Researcher: The target is the N-terminal domain of glutathione S-transferase PM239X14 from Arabidopsis thaliana: VTVKLYGMAYSTCTKRVYTTAKEIGVDVKIVPVDLMKGEHKEPAYLDNYHPFGVIPVLEDEDGTKIYESRAISRYLVAKYGKGS

The starting design is an 81-residue minibinder: SLSMRDRLEKLYERARKEGDDDLAFIVTAFYKGDSPEKIILAFKSPKSVIKSLDELVKAFPNDKRVKEFAERVKRVVRRNQ

Computed backbone of the complex, before any changes:
Amino acid sequence: VTVKLYGMAYSTCTKRVYTTAKEIGVDVKIVPVDLMKGEHKEPAYLDNYHPFGVIPVLEDEDGTKIYESRAISRYLVAKYGKGS
Amino acid sequence: SLSMRDRLEKLYERARKEGDDDLAFIVTAFYKGDSPEKIILAFKSPKSVIKSLDELVKAFPNDKRVKEFAERVKRVVRRNQ
Repeated sequence: VTVKLYGMAYSTCTKRVYTTAKEIGVDVKIVPVDLMKGEHKEPAYLDNYHPFGVIPVLEDEDGTKIYESRAISRYLVAKYGKGS
Repeated sequence: SLSMRDRLEKLYERARKEGDDDLAFIVTAFYKGDSPEKIILAFKSPKSVIKSLDELVKAFPNDKRVKEFAERVKRVVRRNQ
């Protein structure tokens, strides 16, 4: 299973999610969102990923999008964890 | 007069400032129209979902869509208990 994580590789929030995913065997593709260029505020990002212009946002293989770094981690464990 | 979106964004920003990730998630989920099944996977427990939904309803006590959203999610939460 490979999920996309929209964010910045250097951020603490992105790193937390990445670490959780590795521990449960979920592959993560980080998709950079350039905050310096304001990509998080562009209509395409607001409309498709986060309506208030925030990172990170996870996109699952089925198109499900989850926001808030701790919620993302709980979602991954609940869906892809071993269940125990 | 603030729009509904502006009021939701203000509540979101307050939730983030206070470290209330659950409320931040619920506000966003309501705005996006997320399914109850998706929502409950993002929470530690049925109690935390219900608490966050109650907080959203308190912020918008006269909004029919907020009330209906909260009731729909609570129904799924109870079914999964």

Where does it sit?

Modeller: It covers the target's loop residues H50, P51, F52, V54, Y67 and E68, a strand from T64 to I66, and a helix bearing R70, A71, R74 and Y75. All structures and binding effects here are computed, with no experimental measurements behind them.

Researcher: The first round is A24->H in the binder's second helix, where the alanine just grazes the target's E68. What happens?

Modeller: The design is expected to be a much weaker binder, and the starting design remains the incumbent. No reliable bound arrangement emerges. Perhaps there is too little room beside E68 for a ring.

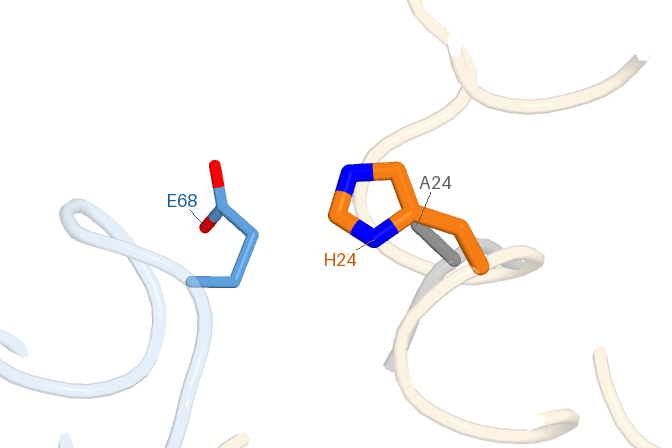
A24->H near the target's E68, with the old side chain gray, the new one orange and target residues blue. These views use one predicted model apiece and draw its polar contacts as dashes; some don't hold up in repeat predictions, and the text doesn't count them.

Researcher: What about L8->I, V27->R and F43->Y? The binder's L8 brushes the target's F52, V27 rests against it, and F43 skims R74.

Modeller: A weaker binder is expected, so the incumbent stays. I8 packs against F52 and Y43 still only skims R74, but R27 finds no lasting partner. Giving up a nonpolar contact with F52 may be the cost, though the changes are not separated.

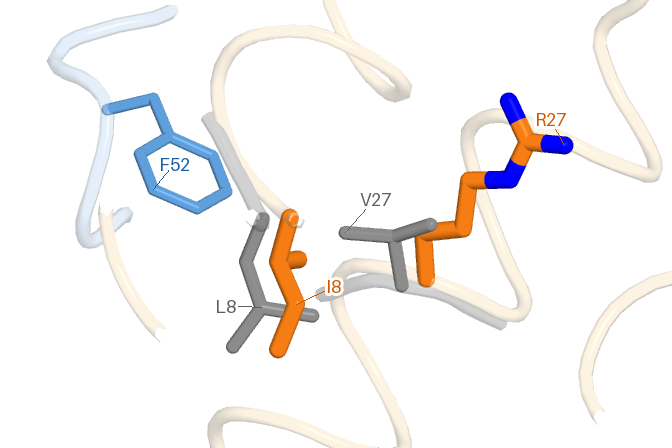
L8->I and V27->R with the target's F52.

Researcher: Next come T28->P, I40->V and K47->R. Of these binder residues, only T28 has steady contacts, lying against the target's H50, P51 and Y67.

Modeller: This one is expected to bind much more weakly. P28 keeps those neighbours, adds F52 and makes a backbone hydrogen bond to Y67, as does binder A29, while binder Y12 loses its bond to H50. V40 and R47 stay off the target. Proline lacks the amide hydrogen a helix needs, so distortion could outweigh the added contacts.

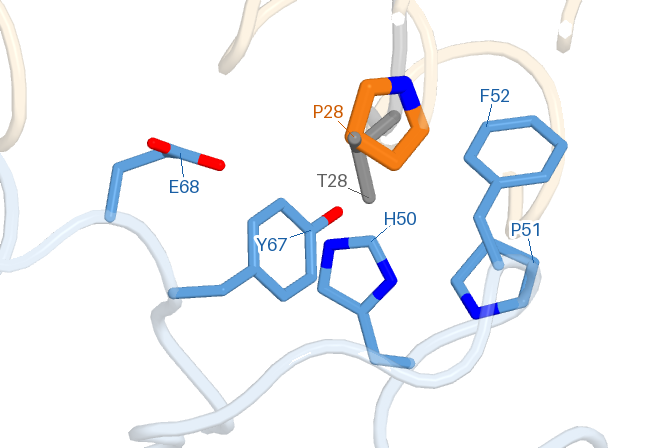
T28->P among the target's H50, P51, F52, Y67 and E68.

Researcher: And R5->A, Y12->F and K44->E? Binder R5 hydrogen-bonds to the target's P51 backbone and leans on F52. Y12 hydrogen-bonds to H50 and E68, packing against them, F52 and V54. K44 hardly reaches R74.

Modeller: Predicted binding is about the same, and the incumbent holds. A5 has no steady contact, E44 hardly reaches R74, and F12 keeps H50, F52 and V54 without the hydrogen bonds. Binder R16 now meets V54. The ring at 12 may matter more than its hydroxyl, unless the changes offset one another.

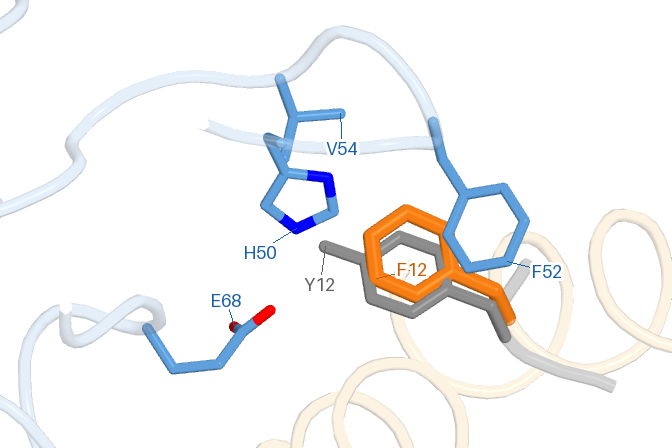
Y12->F beside the target's H50, F52, V54 and E68.

Researcher: Suppose R5->F, A24->P and F25->Y come together. Binder R5 contacts the target's P51 and F52, A24 grazes E68, and F25 lies across Y67, E68 and A71.

Modeller: The expectation is a much weaker binder. F5 packs on P51 and F52 without the hydrogen bond, while P24 and Y25 have their predecessors' neighbours. Binder T28 leaves H50, and D21 no longer sits close to the like-charged E68. A proline within the second helix is a plausible culprit, but is not isolated.

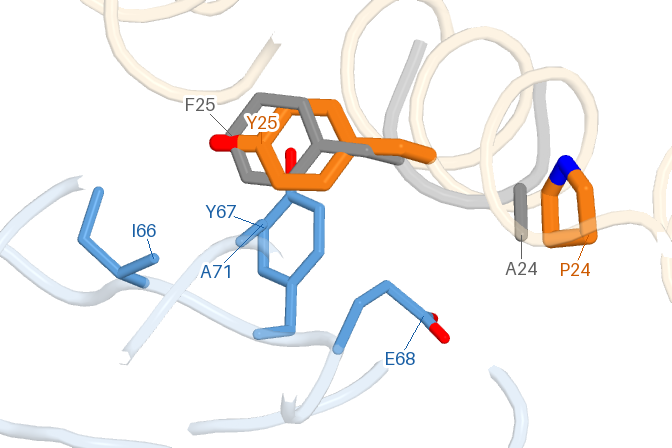
F25->Y and A24->P near the target's I66, Y67, E68 and A71.

Researcher: How do L8->I, K38->E and A42->K fare? Binder L8 brushes the target's F52. In the third helix, K38 lies on T64 and I66 and hydrogen-bonds to the K65 backbone, while A42's backbone bonds to R74.

Modeller: They give what is expected to be a far weaker binder, with no dependable placement on the target. With no contacts to read, I can only suggest that lysine at 42 is crowded or repelled by R74, or that glutamate at 38 dislikes the target's nearby D62.

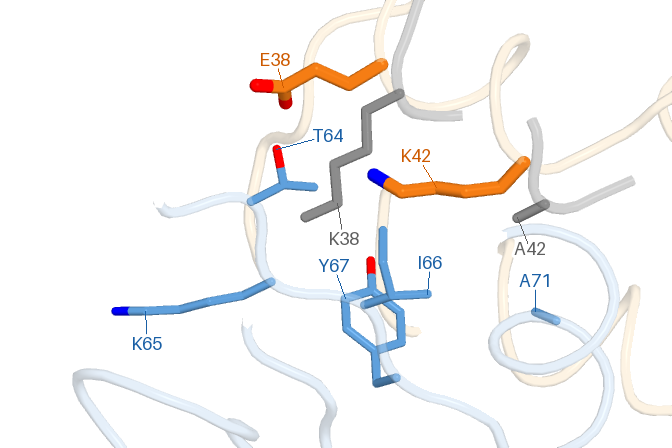
A42->K and K38->E with the target's T64, K65, I66, Y67 and A71.

Researcher: Now take F25->Y, K32->P and F43->M. Binder F25 covers the target's Y67, E68 and A71, K32 lies along P51 and Y67, and F43 skims R74.

Modeller: Binding is expected to be much weaker. Y25 and M43 contact what the old residues did, but P32 only grazes P51 and Y67. Binder A29 gains a backbone bond to Y67 and Y12 loses its bond to H50, as with P28. Proline may again be disturbing this helix, although Y25 could contribute.

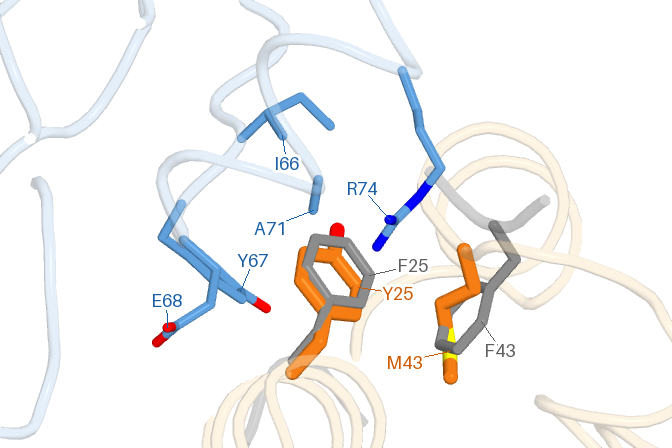
F25->Y and F43->M with the target's I66, Y67, E68, A71 and R74.

Researcher: What of E9->K, R16->K and K38->Y? Binder E9 rests on the target's F52, R16 lightly touches V54 and E68, and K38 contacts the strand from T64 to I66.

Modeller: That design is expected to be a much weaker binder. K9 keeps F52, K16 forms a salt bridge with E68, and Y38 hydrogen-bonds to D62 and packs against T64 and Y75. However, the K65 backbone bond goes, along with binder Y12's bond to H50 and D21's salt bridge to R70. Despite another A29 backbone bond to Y67, the new contacts apparently do not repay the losses.

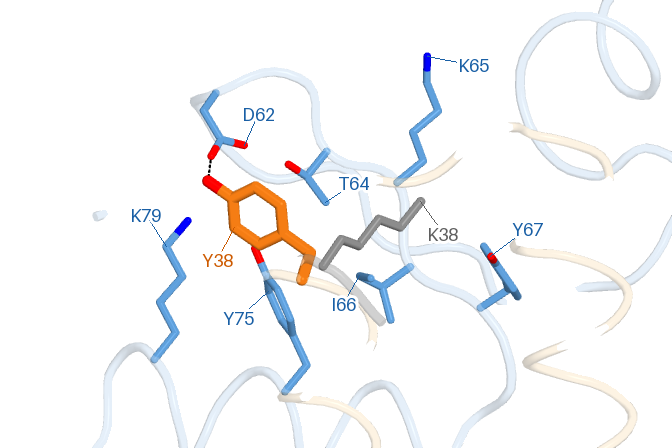
K38->Y with the target's D62, T64, K65, I66, Y67, Y75 and K79.

Researcher: Consider Y12->W, A42->Q and K44->A. Binder Y12 sits among the target's H50, F52, V54 and E68, A42's backbone bonds to R74, and K44 hardly reaches it.

Modeller: A far weaker binder is expected, and no trustworthy complex forms. Both 12 and 42 grow, so crowding at either is possible. That would fit the tolerance of F12 and the poor prediction for the design containing K42.

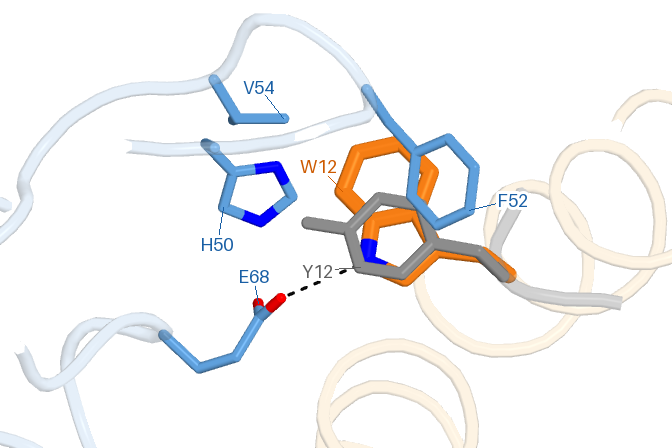
Y12->W beside the target's H50, F52, V54 and E68.

Researcher: What does F25->L do alone, given that the binder's ring spans the target's Y67, E68 and A71?

Modeller: It is expected to make a stronger binder, and this design becomes the incumbent. L25 packs only against Y67. Binder D21 now packs on R70 and gains a salt bridge to R74, and K32 hydrogen-bonds to the N48 backbone, though K38 lets go of K65 and I66. Leucine's smaller size and shape probably let the helix settle closer to the target's arginines.

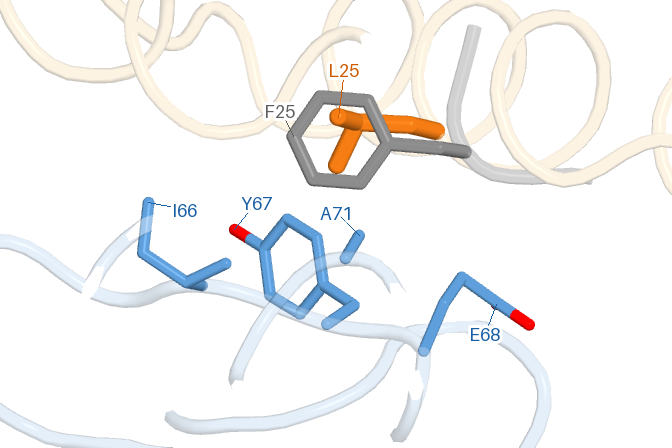
F25->L near the target's I66, Y67, E68 and A71.

Researcher: Then A29->S, at a binder position with no steady target contact?

Modeller: Expected binding is essentially unchanged, so the L25 design remains the incumbent. S29 just brushes the target's Y67, and a salt bridge from binder R16 to E68 disappears. The hydroxyl seems to find nothing useful.

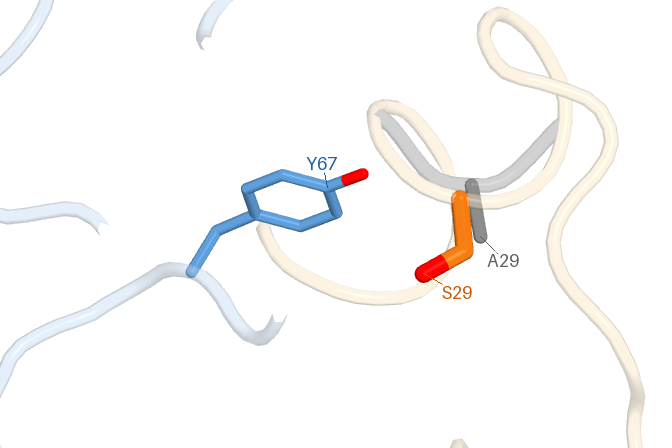
A29->S beside the target's Y67.

Researcher: How about L25->I, K32->V and K38->R? Binder L25 packs on the target's Y67, K32 bonds to the N48 backbone and lies on P51, and K38 rests on T64.

Modeller: The result is expected to be a much weaker binder. I25 trades Y67 for E68 and A71, V32 keeps only P51, and R38 stays on T64. Binder D21 loses its bridge to R74, V27 leaves F52, and D34 stops packing on Y67. Isoleucine and valine branch next to the backbone, which may seat the helix less well.

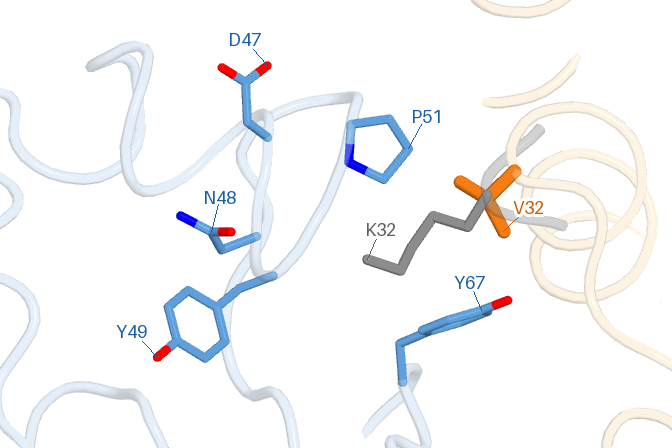
K32->V with the target's D47, N48, Y49, P51 and Y67.

Researcher: And V27->I, K32->M and K44->S? Binder V27 meets the target's F52, K32 contacts N48 and P51, and K44 hardly reaches R74.

Modeller: Together they are expected to give a stronger binder, which takes over as the incumbent. I27 keeps F52, M32 packs against N48 and P51 without the hydrogen bond, and S44 lies against R74. Isoleucine adds nonpolar surface, methionine offers lysine's reach without its charge, and serine removes a positive charge near an arginine. Any of these could be responsible.

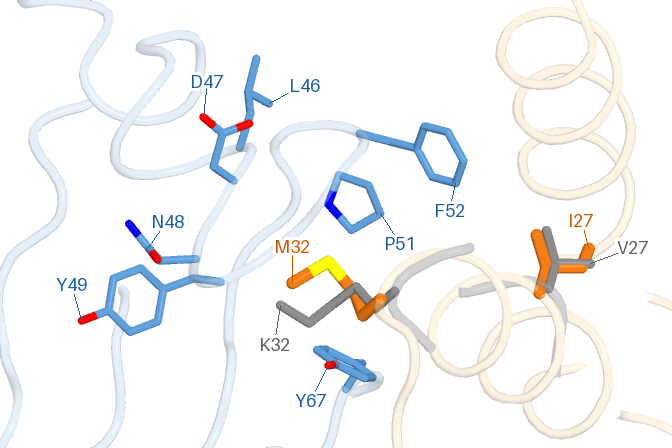
K32->M and V27->I with the target's N48, P51, F52 and Y67.

Researcher: What follows from D34->T? This binder loop residue hydrogen-bonds to the target's Y67 and packs against it.

Modeller: The design is expected to bind about as well, and the incumbent is kept. T34 only grazes K65 and Y67. Binder M32 picks up Y67, while A42 loses I66. The hydrogen bond looks dispensable, or the methionine compensates.

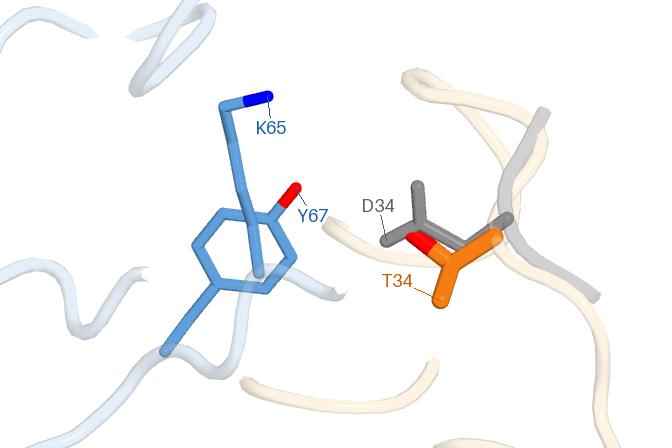
D34->T near the target's K65 and Y67.

Researcher: What about A29->S on this incumbent, where the binder's alanine lightly touches the target's Y67?

Modeller: No real difference in binding is expected, so alanine stays. Serine touches Y67 just as lightly, suggesting that either small residue suits this spot.

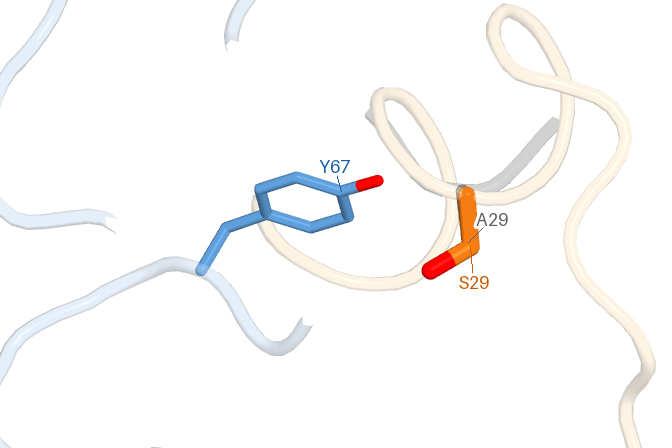
A29->S next to the target's Y67.

Researcher: Take R5->Q, D34->E and K38->E. Binder R5 contacts the target's P51 backbone and F52, D34 bonds to Y67, and K38 rests on T64.

Modeller: This is expected to be a much weaker binder. Q5 merely brushes F52, E34 and E38 keep the old contacts, and binder Y31 gains F52. The contacts do not explain so large a drop. Since designs with A5 or T34 are tolerated, I suspect the charge reversal at 38, near the target's D62.

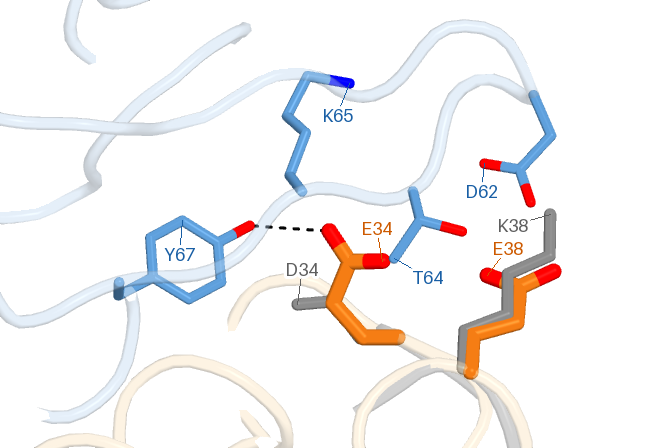
K38->E and D34->E with the target's D62, T64, K65 and Y67.

Researcher: Which design is best overall?

Modeller: The one carrying F25->L, V27->I, K32->M and K44->S, which is expected to be a much stronger binder than the start: SLSMRDRLEKLYERARKEGDDDLALIITAFYMGDSPEKIILAFSSPKSVIKSLDELVKAFPNDKRVKEFAERVKRVVRRNQ

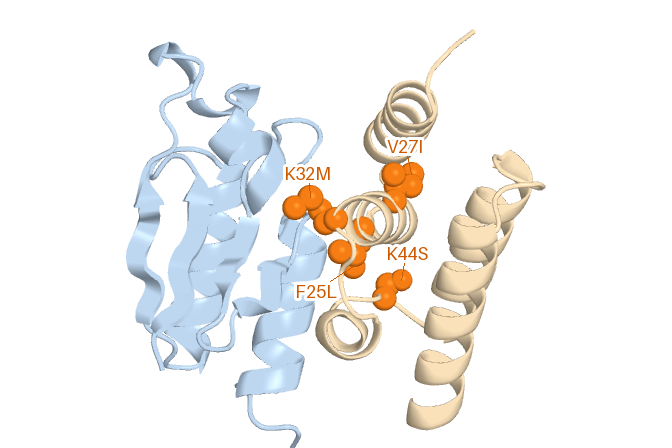
The final complex, with the target pale blue, the binder pale orange and side chains that differ from the start as orange spheres.

Researcher: So what does this target want from a binder?

Modeller: The predictions favor nonpolar packing around the target's P51, F52 and Y67. On the binder, that means tyrosine or phenylalanine at 12, leucine at 25, isoleucine at 27 and methionine at 32, alongside T28 and Y31. The best design also pairs binder D21 and D22 with the target's R74, D21 with R70, and R16 with E68. Its third helix lays I39, L41 and A42 against the target's I66, A71 and Y75, with S44 beside R74. Positions 29 and 34 tolerate the small polar replacements tried.

The predictions also favor keeping A24 small and proline out of the second helix. Designs that enlarge 12 or 42, put arginine at 27 or replace K38 all fare worse, though always with other changes present, so those cautions are less certain.